Edits to a minibinder against a streptococcal methyltransferase domain

The target is a methyltransferase type 11 domain-containing protein from Streptococcus.

Target sequence: MLIQYLIKQSKNPSGLVGRVITNIWSSYFKKFSLWAIKQTTISDNSRILEIGYGGGSTIKNLLALDKNLDIYGIDISKESYQTAKRMLLKSIENDSVQLMVGNVENLPYQNHYFDLVFAIQTHIFWKDLKQSFQEIYRVMSNHSTLIIASEKEKLSII

Starting binder sequence: EKPKLRVVLVEAEEEDDDDGDFQIIIVAELDEDEDGKIRFKITIKARRGDGDEDFTPLVIEEIPADPDSPDDDALDEFLDFLAELVEAFR

Predicted starting complex, target first:
């Protein structure tokens, strides 16, 4: 219930209220992001892509593992890019993080490039799922992992 | 005709409002062996809110069944399967 209320308020942010809601939202998604990260073992020097990085909190959690990671992010939103760029400025300047604005249906990366791909609460917005997964598979290397994480209000099974 | 995937998670018999938070993780592990055959392992985990315990995970492993099929056919069916799985959780 509280989570759904915060989601509704994040769609219409304003001034001080928007800042308070953004801070609560960031703390909650830090816990969810950490749970997604725990679902795999991340090796030193791994090359990682986050699709739909938003404000950059998952990338910041990955950096905190202190494993000399090479992290890439792609998000369709220029507003996300500006927010994440500010949060991750030092890691962008030392080339640990590379951020792009783009669409999962046409990833601007070479074939067989990533050891790990994350999509946290973003796949629900993809228009062409088949094309999206074709591109994700194309950029995944051998022995790689894809993690898709989502929250649902209620799970219905047919 | 393609096999139809049905994902079954055990749900408790509960009222709706307080039980709305469900966290789902799909882990797709891709492996290509020395013969170029593509193997994948899909694990689906779910839990309520910020709980520490997951439901029993459903593990699905798919390997191309027809040795005469091209690798592209097996890959295309895998990607169709992922799309269908993710659509079920949209």
């Amino acid at each position: 219930m509280l989570i759904q209320y915060l989601i509704k308020q994040s769609k219409n942010p304003s001034g001080l209220v928007g800042r308070v809601i953004t801070n609560i939202w960031s703390s909650y998604f830090k816990k969810f992001s950490l749970w997604a990260i725990k679902q795999t073992t991340i090796s030193d020097n791994s090359r990682i892509l986050e699709i739909g990085y938003g404000g950059g909190s998952t990338i910041k959690n990955l950096l905190a593992l202190d494993k000399n990671l090479d992290i890439y992010g792609i998000d369709i939103s220029k507003e996300s890019y500006q927010t994440a760029k500010r949060m991750l400025l030092k890691s962008i300047e030392n080339d640990s993080v590379q951020l792009m604005v783009g669409n999962v249906e046409n990833l601007p990366y070479q074939n067989h490039y990533f050891d790990l791909v994350f999509a946290i609460q973003t796949h629900i917005f993809w228009k062409d799922l088949k094309q999206s997964f074709q591109e994700i598979y194309r950029v995944m290397s051998n022995h790689s992992t894809l993690i898709i994480a989502s929250e649902k209000e209620k799970l219905s099974i047919i | 005709e393609k096999p139809k995937l049905r994902v079954v998670l055990v749900e408790a018999e509960e009222e709706d409002d307080d039980d709305g938070d469900f966290q789902i993780i799909i882990v797709a592990e891709l492996d290509e062996d020395e013969d170029g055959k593509i193997r994948f392992k899909i694990t689906i985990k779910a839990r309520r809110g910020d709980g520490d315990e997951d439901f029993t995970p459903l593990v699905i492993e798919e390997i191309p069944a027809d040795p005469d099929s091209p690798d592209d056919d097996a890959l295309d069916e895998f990607l169709d399967f992922l799309a269908e799985l993710v659509e079920a959780f949209r």

Nothing was measured in a lab; every structure and outcome here is a computed prediction.

The first trial applied D17I, D31N and E32Q, and predicted binding stayed about the same. The binder's loop position 17 made no steady contact either way. On its first strand, Asn31 kept the hydrogen bond to target His143, while Gln32 added packing and hydrogen bonding at target Asn142. Neither negative charge seemed necessary, and the starting design remained the incumbent.

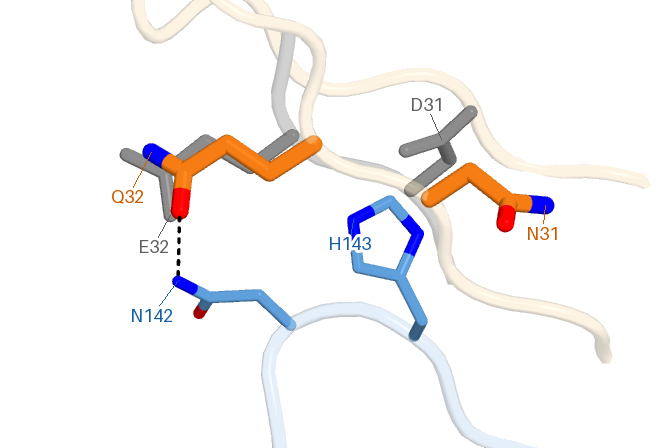
E32Q and D31N beside target Asn142 and His143, with old side chains gray, new ones orange and target residues blue. Each close-up shows one of several predicted models, with close polar atoms joined by dashes; a bond that most other predictions lack is treated as absent in the text.

In the E32Q, I38T and D80M variant, the modelled association was about as strong as the incumbent's. Gln32 again lay against target Asn142, and second-strand position 38 still only grazed target Tyr137. The binder's second helix lost the salt bridges from Asp76 and Asp80 to target Lys130, suggesting that they were dispensable.

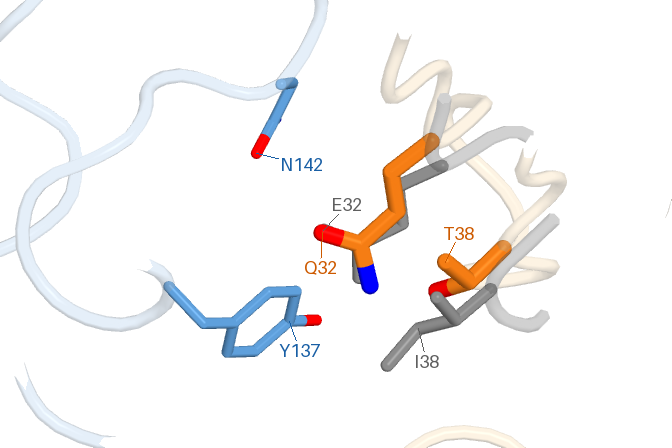
E32Q and I38T with target Tyr137 and Asn142.

The Q23I, D54Q and L75I variant was predicted to bind worse, and its pose shifted. On the first strand, Ile23 still packed against target Phe32 and Trp35 but lacked glutamine's hydrogen bond to Tyr28 and contact with Glu151. Loop position 54 lost a marginal contact, while Ile75, in the second helix, stayed on target Tyr137. No single edit could be blamed.

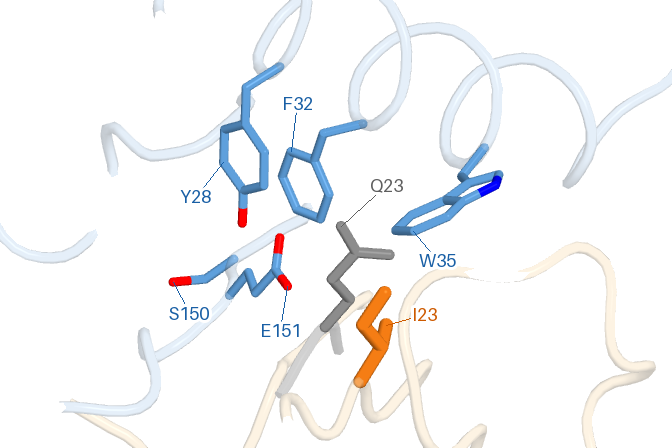
Q23I with target Tyr28, Phe32, Trp35, Ser150 and Glu151.

Carrying D21E, A28N and R90D, the binder was expected to bind far worse, and no reliable pose emerged. Loop residue Asp21 had been peripheral, but first-strand Ala28 had paired with the backbone of target Leu146. The terminal Arg90 had packed on target Ile124 and Leu129 and hydrogen-bonded to the backbone of Ile124 and Trp126, a role for which a short, negative aspartate seems poorly suited.

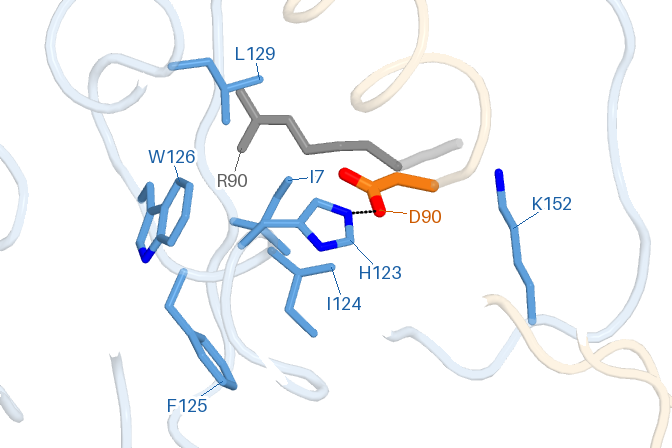
R90D with target Ile7, His123, Ile124, Phe125, Trp126, Leu129 and Lys152.

Next came D17F, Q23Y and V27W, which fell far short of the incumbent in predicted binding. The complex could not be placed with confidence. Binder position 17 had been free, whereas Gln23 had rested on target Phe32 and Trp35, and Val27 on target Ile147. Large rings at these two strand positions may have crowded the interface.

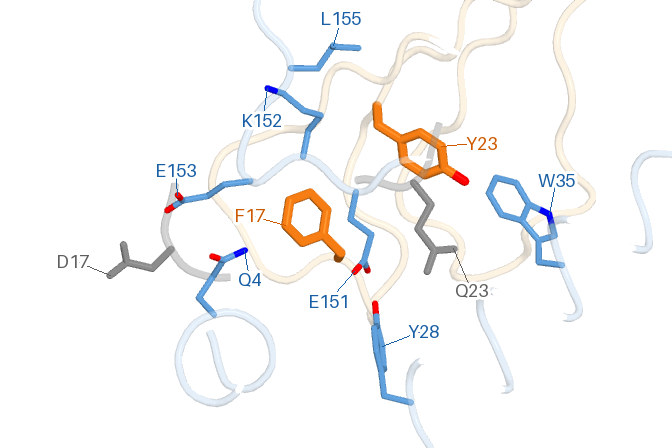
Q23Y and D17F, laid onto the earlier design's pose, with target Gln4, Tyr28, Trp35, Glu151, Lys152, Glu153 and Leu155.

For V8I, G20D and L75I, the computed verdict was a gain. Binder positions 8, in the first helix, and 20, in a loop, made no steady contact before or after, and Ile75 met target Tyr137 as leucine had. Elsewhere, binder Leu9 gained target Ser156 and binder Leu79 gained Tyr137. The benefit may have been indirect, since the edited residues' own contacts did not explain it. All three edits were carried into the new incumbent.

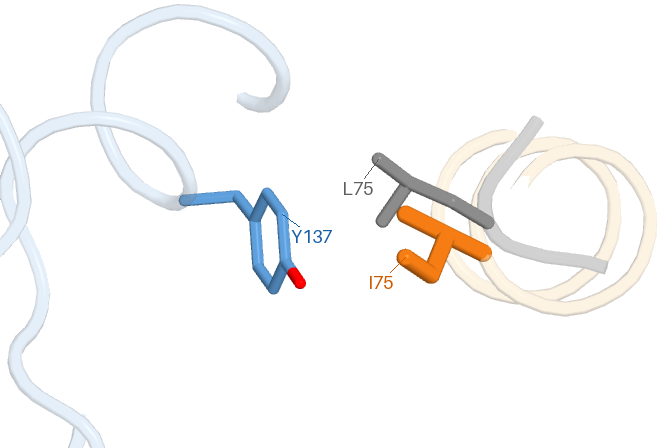
L75I with target Tyr137.

When V10T, I26F and A46N were applied, predicted binding weakened sharply. Phe26 kept the first strand's backbone bond to target Ile148 and added packing there. However, first-helix position 10 and second-strand position 46 lost their faint contacts with target Leu155, and binder Ile24 and Leu9 lost Leu155 and Ser156, respectively. The added bulk may have disturbed the packing that holds this target loop.

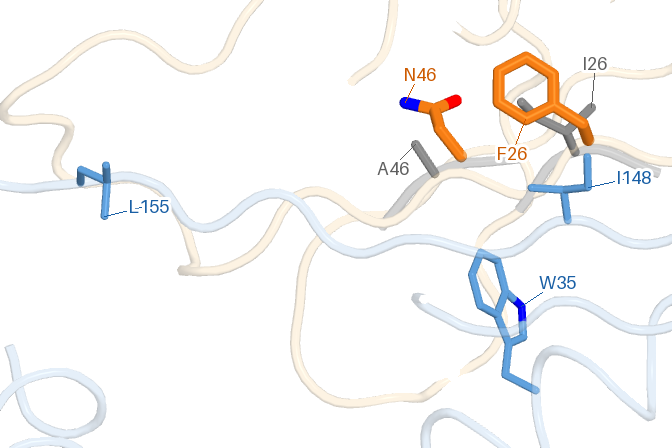
I26F and A46N with target Trp35, Ile148 and Leu155.

In the Q23I, E29N and L30R variant, the modelled association was far stronger than the incumbent's. All three sit on the binder's first strand. Ile23 gave up glutamine's hydrogen bonds but packed on target Phe32, Trp35 and Glu151. Asn29 hydrogen-bonded to target Thr145, which glutamate had only brushed. Arg30 kept leucine's contact with target Tyr137 and backbone bond to Ser144, then reached Ser141 and hydrogen-bonded to Asn142 and the Met140 backbone. Arginine plausibly suits this spot because its stem can lie on a ring while its tip engages a polar loop. Credit remained shared, especially as Q23I had also appeared in a weaker variant. This became the incumbent, with all three edits retained.

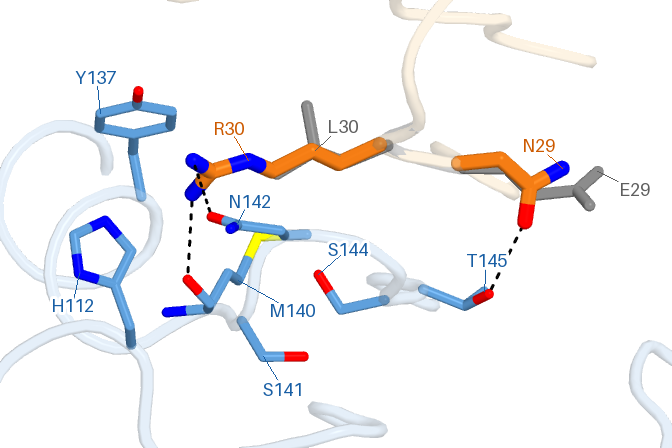
L30R and E29N with target His112, Tyr137, Met140, Ser141, Asn142, Ser144 and Thr145.

The F22L, N29G and E32D variant was predicted to bind far worse. Along the first strand, Leu22 kept the backbone bond to target Lys152 but lost phenylalanine's packing on Leu155. Gly29 lost the hydrogen bond to target Thr145, and glycine's flexibility may also have loosened the strand. Asp32 traded target His143 for a hydrogen bond to Asn142, which evidently did not compensate.

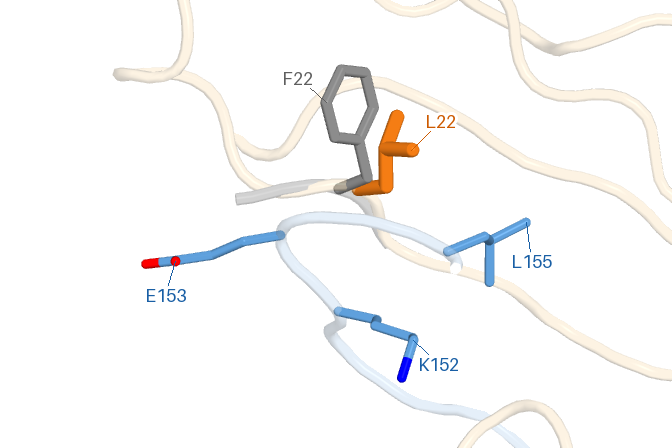
F22L with target Lys152, Glu153 and Leu155.

Carrying D21A, I25L and A28L, the binder was expected to bind much less well than the incumbent. Ala21 removed a like-charge clash with target Glu151 but lost Glu153, while Leu25 and Leu28 added packing on target Ala36 and Leu146, respectively. Meanwhile, binder Ile23 lost target Glu151 and binder Ile26 lost its packing on Ile148. The leucines may have subtly distorted the strand's fit.

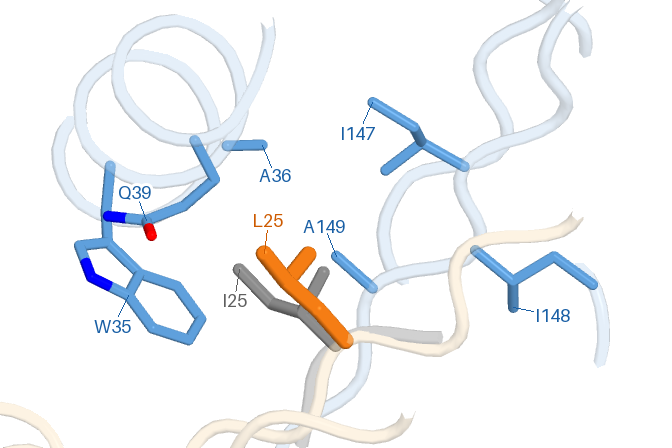
I25L with target Trp35, Ala36, Gln39, Ile147, Ile148 and Ala149.

The following trial combined D20H, R30H and E87V, and underperformed the incumbent by a wide margin in the prediction. His20 picked up target residues Glu151 through Glu153, and second-helix position 87 stayed marginal. His30 kept only target Tyr137, losing all of arginine's hydrogen bonds, including the backbone pairing with Ser144. Histidine's shorter reach was a likely contributor.

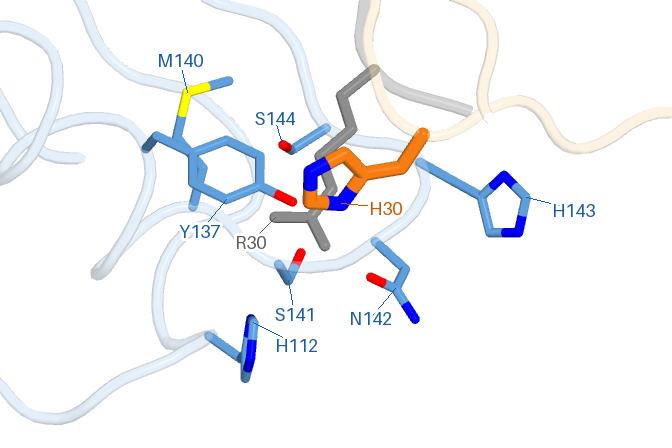
R30H with target His112, Tyr137, Met140, Ser141, Asn142, His143 and Ser144.

For L9A, D18N and A83R, the computed verdict was a large loss, with a shifted pose. Ala9 no longer reached target Leu155 or Ser156, and loop position 18 stayed out of contact. In the second helix, Ala83 had sat lightly against target Leu129 and Phe133, whereas Arg83 only skimmed Ile158. Either the lost leucine or a large charge beside this hydrophobic patch could have unseated the binder.

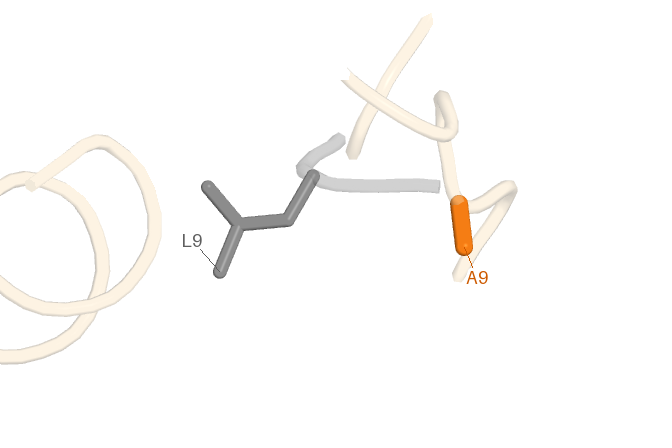
L9A, with the old binder laid onto the new pose and no target residue near enough to draw.

When L9K, D19I and A28S were applied, predicted binding again dropped steeply. Lys9 made no steady contact, nor did loop residue Ile19. Ser28 lost the backbone bond to target Leu146, and the pose shifted, with binder Phe22 leaving target Lys152 for Phe32 and Trp35. This suggested that the strand had slipped out of register.

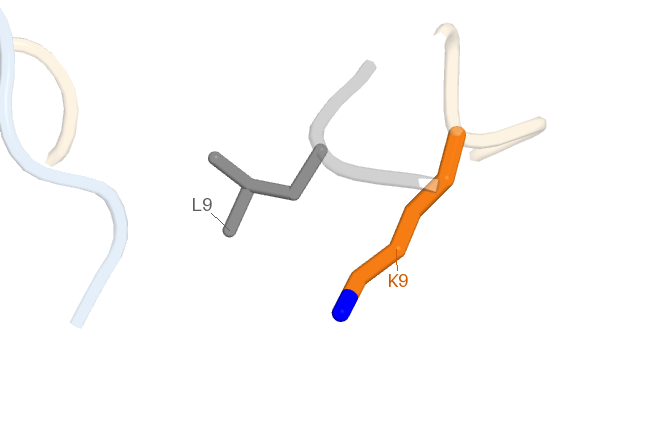
L9K, with the old binder laid onto the new pose and no target residue near enough to draw.

In the D18Y, F40A and A83L variant, the modelled association was far weaker than the incumbent's. Tyr18 stayed clear of the target. On the second strand, Ala40 lost phenylalanine's packing on target Tyr137, and probably some of the binder's own core packing. Leu83 gained target Leu129, but neighbouring binder Leu79 lost Lys130.

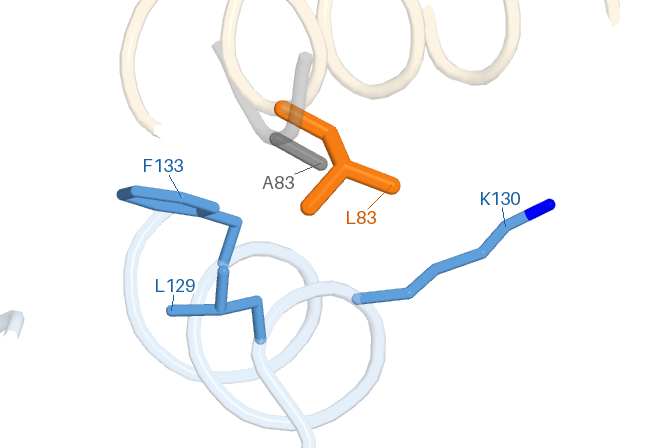
A83L with target Leu129, Lys130 and Phe133.

The I24V, D31E and L79A variant was predicted to bind worse. Val24 kept the first strand's backbone bond to target Ser150 but packed on Lys152 instead of Leu155. The longer Glu31 lost the hydrogen bond to target His143. Ala79 still touched target Lys130, Phe133 and Gln134, though presumably with less buried surface.

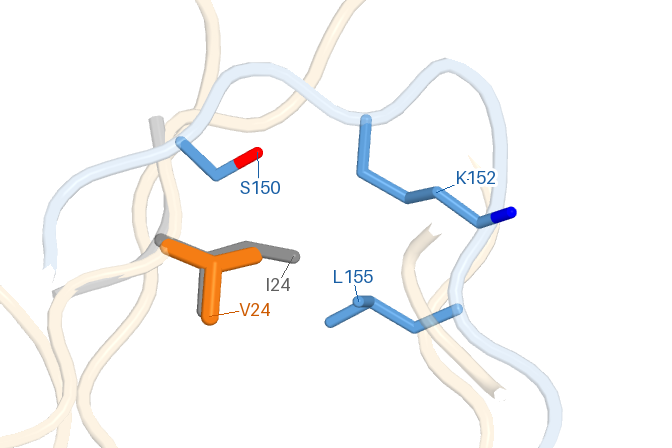
I24V with target Ser150, Lys152 and Leu155.

Carrying E13Q, I24Q and R90A, the binder was expected to bind far worse. First-helix position 13 made no steady contact in either form. The polar Gln24, like valine, exchanged target Leu155 for Lys152. Ala90 lost the packing on target Ile124 and Leu129 and the hydrogen bond to the Trp126 backbone, so both moves could have contributed.

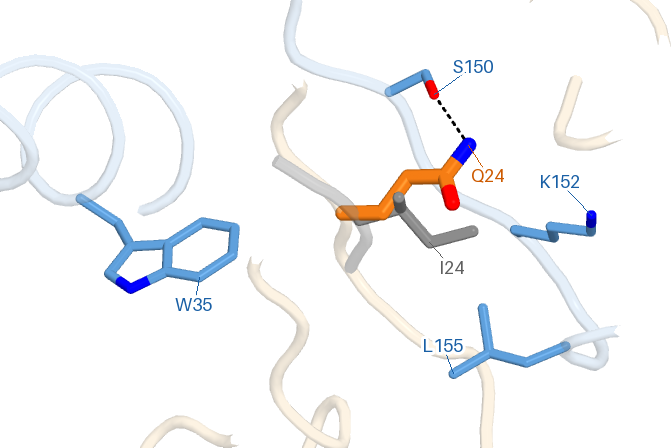
I24Q with target Trp35, Ser150, Lys152 and Leu155.

Then came I24L, E87A and R90M, which trailed the incumbent badly in predicted binding. Leu24 preserved isoleucine's contacts, and position 87 remained marginal. Met90 packed on target His123, Ile124 and Leu129 but could not hydrogen-bond to the Trp126 backbone. Hydrophobic contact alone may not replace arginine, although leucine could also have altered the strand's fit.

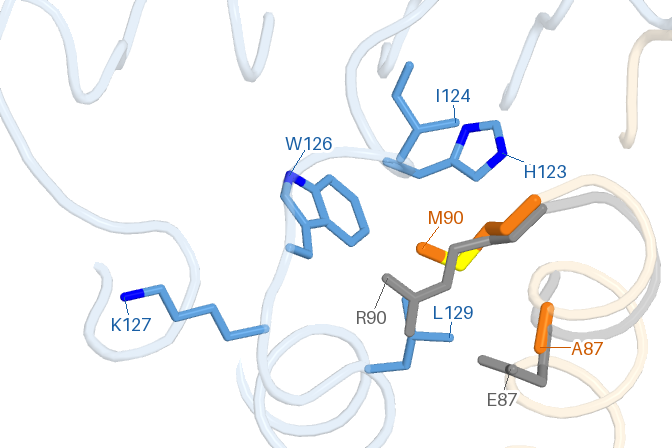
R90M and E87A with target His123, Ile124, Trp126, Lys127 and Leu129.

The best design overall was the eighth trial's, carrying V8I, G20D, Q23I, E29N, L30R and L75I. It was predicted to bind far better than the starting design, with a confidently modelled interface.

Final binder sequence: EKPKLRVILVEAEEEDDDDDDFIIIIVANRDEDEDGKIRFKITIKARRGDGDEDFTPLVIEEIPADPDSPDDDAIDEFLDFLAELVEAFR

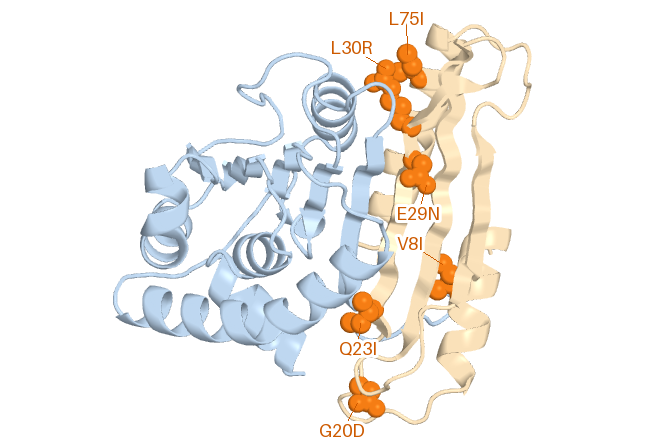
The final complex, with the target pale blue, the binder pale orange and side chains that differ from the start as orange spheres.

Since edits always came in groups, preferences at single positions are inferences. The predictions favor a binder strand that pairs residues 22, 24, 26, 28 and 30 with the backbone of target Lys152, Ser150, Ile148, Leu146 and Ser144. Along it, they favor isoleucines at 23 to 26, with 23 and 25 against target Trp35, a small alanine at 28, and short polar side chains at 29 and 31 for target Thr145 and His143. They favor arginine at both 30 and 90, where a long stem packs and a polar tip reaches target backbone. Hydrophobic binder residues complete the interface: Leu9, Phe22 and Ile24 on target Leu155; Ile38, Phe40 and Ile75 on Tyr137; and Leu79, Leu82 and Val86 on Phe133.

The predictions argue against shrinking those hydrophobic anchors, replacing either arginine, putting glycine or larger rings into the pairing strand, or enlarging Ala28 or Ala83. Salt bridges to target Lys130 appeared optional, and extra local contacts did not make up for disturbing the fit elsewhere.